The target is a helix-turn-helix transcriptional regulator from Frankiaceae, possibly a single domain of the full protein. Its binding site combines residues from two helices with adjoining loops, one of them rich in proline.

Target sequence: MTGVTGRLLSLGDVAALLVETSPTGTISRQTADAITRRKGFPDPVTRTAAGRLWDEEQVRAWIAEHRRPPEAPPDTGPLR

Starting nanobody sequence: EVQLVESGGGLVQAGGSLRLSCVASGIISDTTFLAWYRQPPGNERDWVATIRRSLLWYADSVKGRFTVSRDNAKNTLYLQMNSLEPEDTATYYCWDFNRRIWGQGTLVTVSS

Modelled complex:
Amino acid sequence: MTGVTGRLLSLGDVAALLVETSPTGTISRQTADAITRRKGFPDPVTRTAAGRLWDEEQVRAWIAEHRRPPEAPPDTGPLR
Amino acid sequence: EVQLVESGGGLVQAGGSLRLSCVASGIISDTTFLAWYRQPPGNERDWVATIRRSLLWYADSVKGRFTVSRDNAKNTLYLQMNSLEPEDTATYYCWDFNRRIWGQGTLVTVSS
């Protein structure tokens, strides 16, 4: 990398995004680490002395595909 | 108590754009999920998009064309709709997952 030309995420940043997918839960750093090592999770774009770094857009795309938000109840129709 | 009011709907030609707003009468928690749903005439309500804090989710049928966003200072949820198609014709509703309340809806009609 020639420098920061786009947003890169640390493991802590990935954990914070993963927490946003849960209405009630927290995601420990250890759990986030395990998720980042699953098949299909984006590869880190670089490594530093402080750890792996990921491209933000790739991580957000993965989350959008694999961490679906809750759905509204189907029988809650529009108010008349 | 807290109410949601959608606005910005109207008649637009295919290929056009509209921006919908959903204004809450009270503070919306920054930890709640907020969503747009739509109900085409005579059909079931379909999910469109969801936002929570910095995460965004979209139905496949609207990806790349619609953008959901929020303005916490104004307690407002937005839906920017571009490249509209006749199939986007529906009444659009916002939903607050925490309070479990719907807005009254705003009608979007897309003509060919």

Both chains are numbered sequentially, without an antibody numbering scheme. All structures and binding effects here come from a model's calculations, and none is measured. Each step swaps nanobody residues in the parent sequence, the best design up to that point, which is retained unless stated otherwise.

## Step 1: F33S, S54G and L55M

In CDR1, F33 rests on target P23, P69 and P70. In CDR2, S54 hydrogen-bonds to target E20 and R60, and L55 lies against E20, T21 and I63. Swapping all three is computed to be highly unfavorable. The model cannot place the variant reliably, and the swaps' effects cannot be separated.

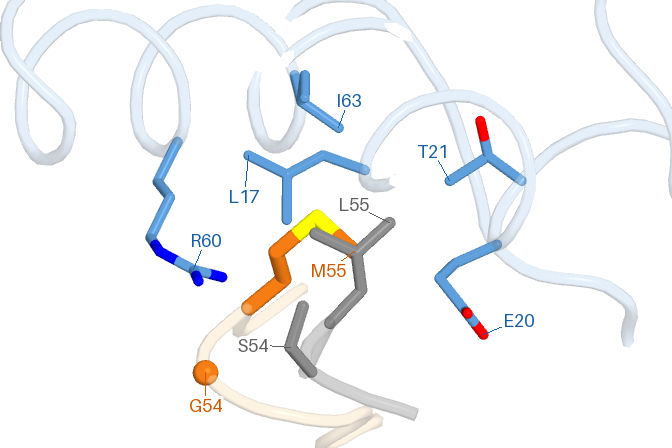
L55M and S54G near target E20, R60 and I63, with old side chains gray, new ones orange and target residues blue. Throughout, dashed lines are the polar contacts of just the one model drawn; the text counts only contacts that most of the models share.

## Step 2: F33S and S54R

Serine again replaces the ring on the target's prolines, while arginine replaces the hydrogen-bonding S54. The variant is predicted to bind far more weakly. Its position is uncertain, and either swap could be responsible.

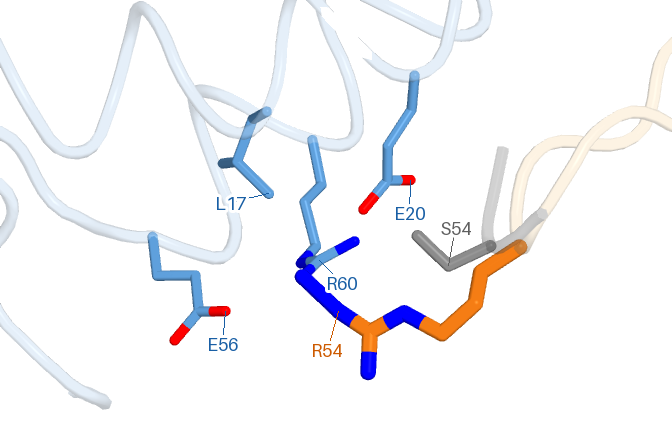
S54R beside target L17, E20 and R60.

## Step 3: F33L

This swap changes only the residue covering target P23, P69 and P70. The result is inferior by the score, with no dependable pose. Leucine is still hydrophobic but lacks the flat aromatic face that probably suits proline rings.

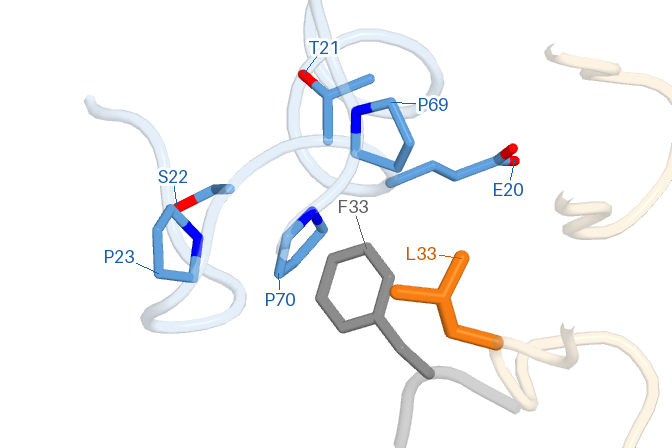
F33L with target P23, P69 and P70.

## Step 4: L55M and L56R

L55 touches target E20, T21 and I63, whereas its CDR2 neighbor L56 only grazes A64. The calculation strongly favors this pair, which enters the parent sequence. M55 lies against target E20, I63 and A64 and gains a backbone hydrogen bond to E20, while R56 remains peripheral. Flexible methionine may fit between the helices better than branched leucine, although neither swap is tested alone.

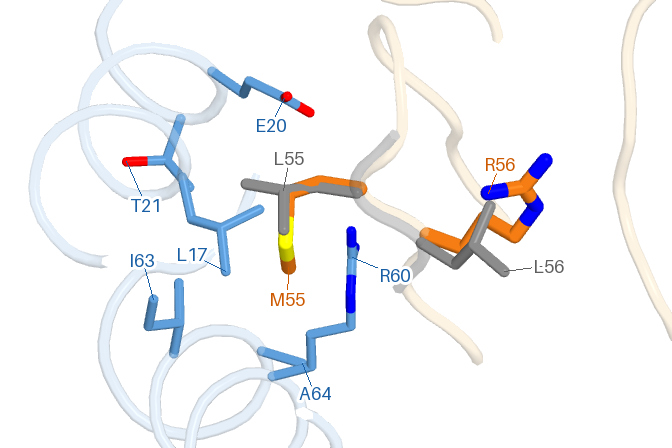
L55M and L56R near target E20, I63 and A64.

## Step 5: R53K

R53 in CDR2 leans on target E20. With lysine there, the nanobody is expected to be a stronger binder, and the swap is kept. K53 has the same charge and the same partner, so the contacts do not explain the gain.

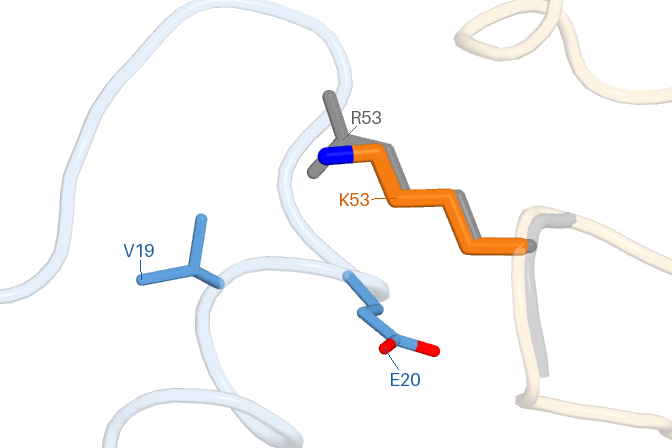
R53K next to target V19 and E20.

## Step 6: F33Y, S54E and M55I

In the current parent, F33 touches target T21, P69 and P70, S54 bonds to E20 and R60, and M55 reaches L17, E20, I63 and A64. The triple swap is heavily disfavored by the calculation. No trustworthy complex emerges; repulsion between E54 and target E20 is one possible contributor.

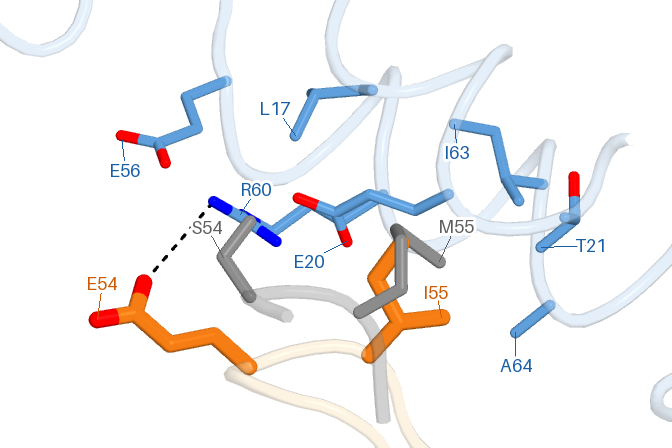
M55I and S54E among target L17, E20, R60 and I63.

## Step 7: S54R

Here S54, which bonds to target E20 and R60 through both backbone and side chain, changes alone. Binding is predicted to be much weaker. R54 keeps the backbone bonds and forms a salt bridge with E20, but it approaches target R7, and nanobody R56 now sits near target R60. Framework W47 also leaves target R68, and M55 stops packing against E20. Charge repulsion and the loss of the hydroxyl's bonds plausibly outweigh the salt bridge.

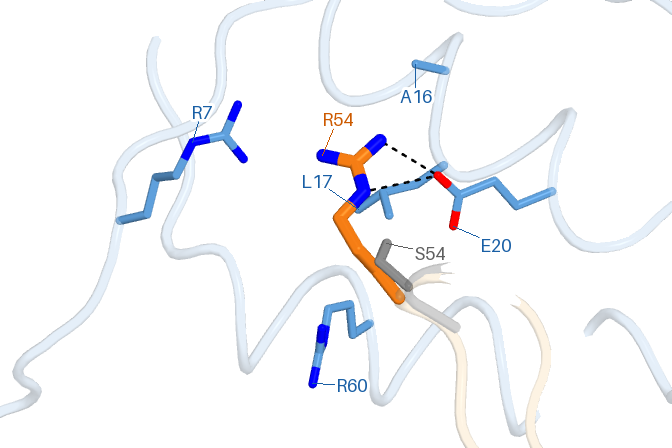
S54R with target R7, E20 and R60.

## Step 8: F33D and T50W

F33 and the CDR2 residue T50 both touch target P69, with F33 also meeting T21 and P70. This variant is far inferior by the score and has no well-defined pose. A charge against the prolines, crowding by tryptophan, or both could be at fault.

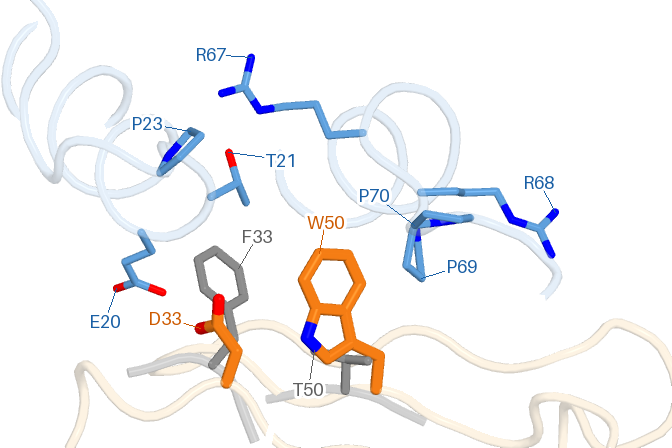
F33D and T50W near target P69 and P70.

## Step 9: F33A, M55F and R100V

F33 covers the target's prolines, M55 lies between its helices, and R100 in CDR3 brushes target P73 and T76. A much weaker binder is expected from these swaps. Neither A33 nor V100 holds a lasting contact, though F55 meets target L17, E20, T21, R60 and I63. Nanobody W57 trades its hydrogen bond to the target's R67 backbone for one to A64, while R52 and S54 each lose a bond. The loss of one ring and the addition of another may together shift CDR2.

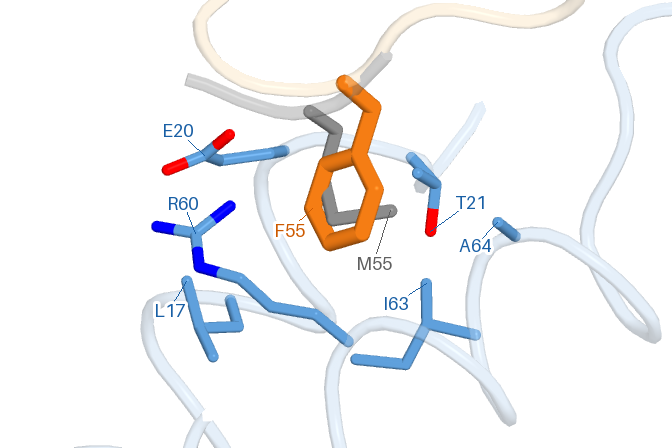
M55F among target L17, E20, T21, R60 and I63.

## Step 10: S54A and R99N

S54 bonds to target E20 and R60, while R99 in CDR3 has no consistent partner. The computed effect of swapping both is strongly unfavorable, and the binding mode is unresolved. The missing hydroxyl is the likelier cause, since only S54 had a steady role at the interface.

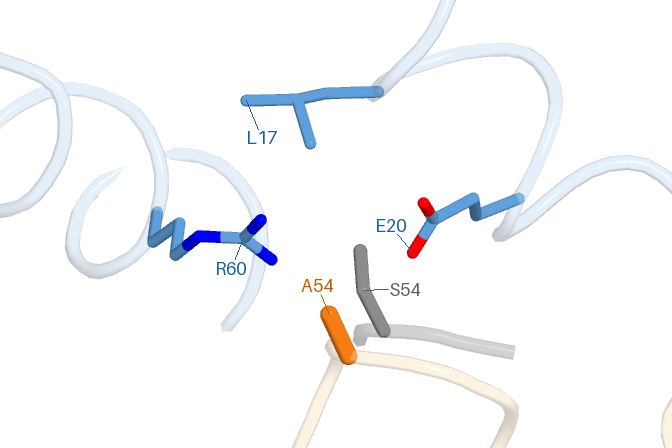
S54A beside target E20 and R60.

## Step 11: F33S, S54G and R100F

These swaps replace the ring on the target's prolines, the hydroxyl at target E20 and R60, and an arginine that skims P73 and T76. The calculation disfavors them by a wide margin and gives no reliable placement. F33S and S54G recur from step 1, casting suspicion on that pair without distinguishing between them.

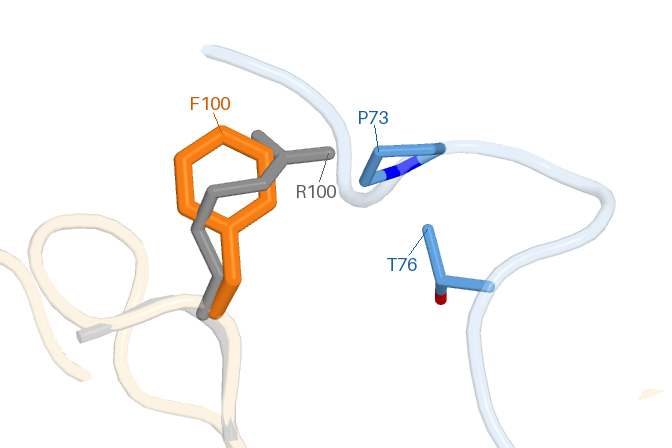
R100F near target P73 and T76, with the variant laid onto the parent's pose.

## Step 12: S54T, F97E and R99N

S54 bonds to target E20 and R60; in CDR3, F97 lies along target P70, E71 and A72, and R99 has no regular contact. The variant is predicted to bind more tightly and becomes the parent sequence. T54 preserves serine's hydrogen bonds and adds packing against E20, E97 touches only P70, and N99 remains free. Threonine's extra methyl group may help, but the credit belongs to the combination. Tolerance of R99N here further implicates S54A in step 10.

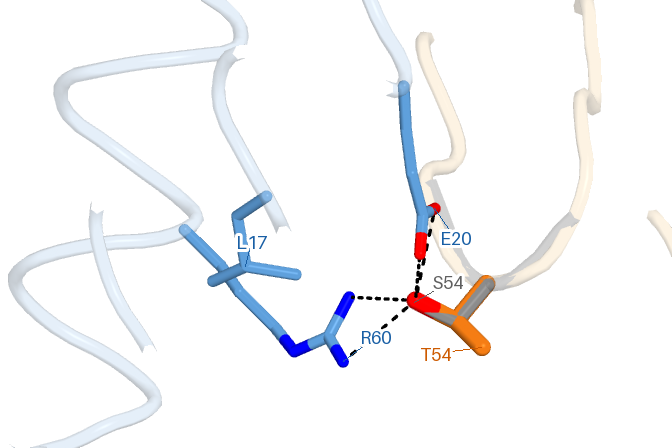
S54T with target L17, E20 and R60.

## Step 13: W57Y

W57 in CDR2 spans target T21, A64 and P69 and hydrogen-bonds to the backbone of R67. Tyrosine proves markedly inferior by the score. It retains A64 and P69 but loses T21 and the hydrogen bond, suggesting that tryptophan's breadth and ring NH both matter.

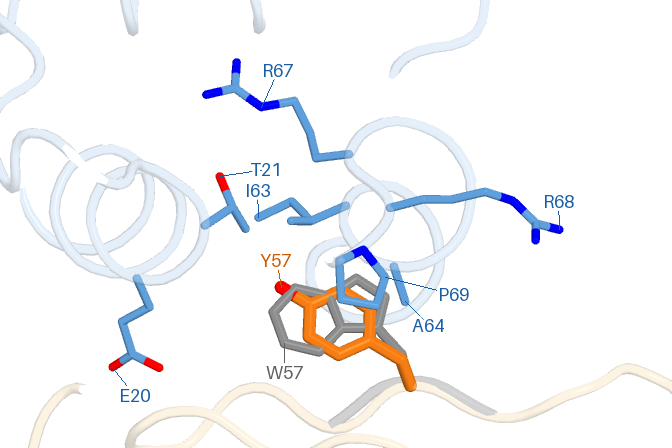
W57Y near target T21, A64, R67 and P69.

## Step 14: F33D

F33, now resting on target P69 and P70, is swapped alone for aspartate. The nanobody is expected to be a far weaker binder. D33 hardly reaches P70, and W47 parts from target R68. The hydrogen bonds from framework Y37 to target A72 and from R52 to target V19 also disappear, although nanobody W95 gains contact with target P74. The ring thus seems to brace the surrounding interface.

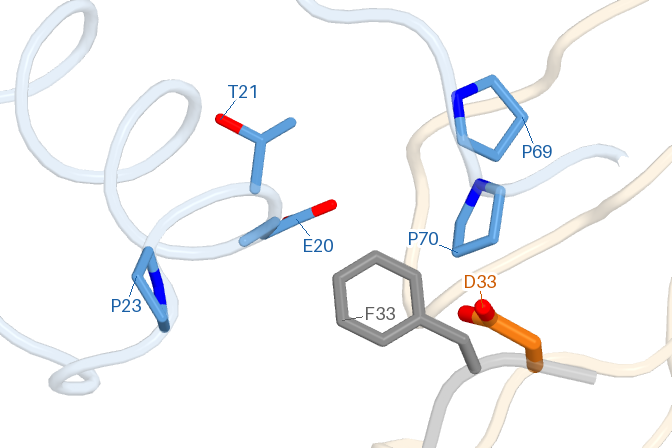
F33D beside target P69 and P70.

## Step 15: K53R, T54A and M55R

All three original residues touch target E20, with T54 also bonding to R60 and M55 reaching L17, I63 and A64. This set is computed to be very unfavorable, and the complex is uncertain. It reverses step 5, removes the hydroxyl and puts a charge in a hydrophobic patch, any of which could contribute.

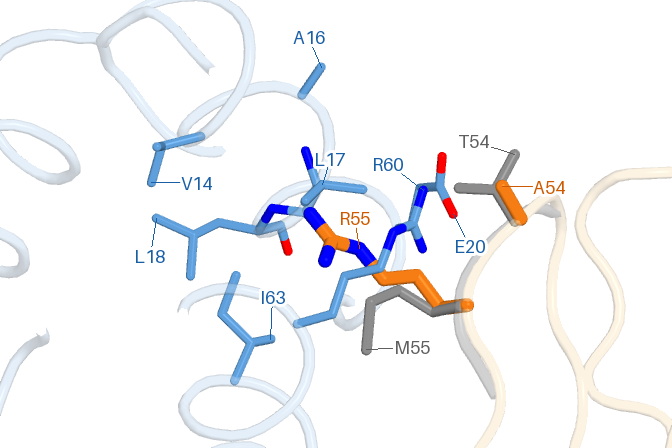
M55R and T54A near target L17, E20, R60 and I63, with the variant laid onto the parent's pose.

## Step 16: F33L, Y58I and E97Q

F33 sits on target P69 and P70, Y58 in CDR2 just reaches R68, and E97 touches P70. Much weaker binding is predicted for the variant. L33 only grazes P69, I58 and Q97 hold no stable contact, and nanobody Y37 slips from target A72 to P73. Step 3 suggests that F33L explains part of the decline.

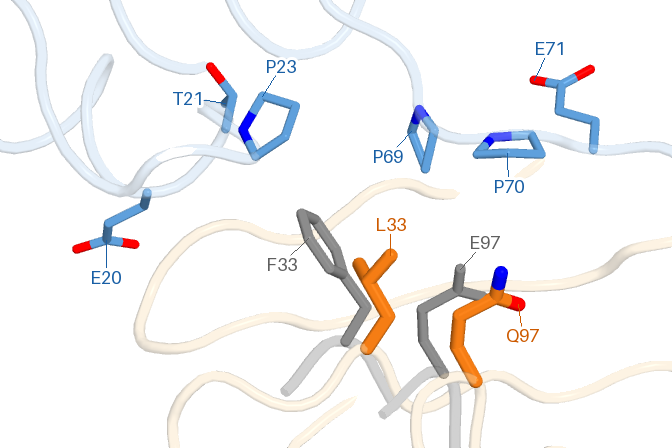
F33L and E97Q near target P69, P70 and E71.

## What the target wants from a binder

The best design comes from step 12 and carries R53K, S54T, L55M, L56R, F97E and R99N. It has a confidently modelled interface and is predicted to bind far more tightly than the starting nanobody.

Final sequence: EVQLVESGGGLVQAGGSLRLSCVASGIISDTTFLAWYRQPPGNERDWVATIRKTMRWYADSVKGRFTVSRDNAKNTLYLQMNSLEPEDTATYYCWDENNRIWGQGTLVTVSS

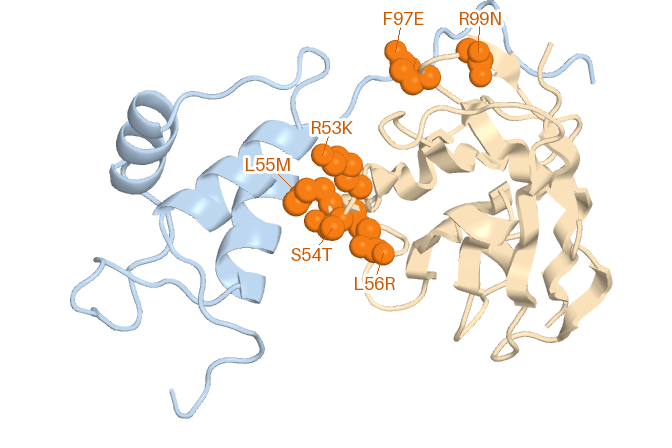
The final complex, with the target pale blue, the nanobody pale orange and side chains that differ from the start as orange spheres.

At the target's helices, the predictions favor a small hydroxyl side chain at nanobody position 54, bonding to E20 and R60, and lysine over arginine at 53. Methionine at 55, introduced together with R56, suits the patch around target L17, I63 and A64. Nanobody R52 bonds to the target backbone at V19, E20 and S22 and is never varied.

Along the proline-rich loop, the predictions favor phenylalanine at 33, against target P69 and P70, and tryptophan at 57, bonding to the backbone of R67. Nanobody Y37, W47, T50, W95 and W102 add contacts here, while position 97 appears not to need a ring. The calculations argue against shrinking or charging residue 33, replacing W57 with tyrosine, and giving up the hydroxyl at 54, even for a salt bridge.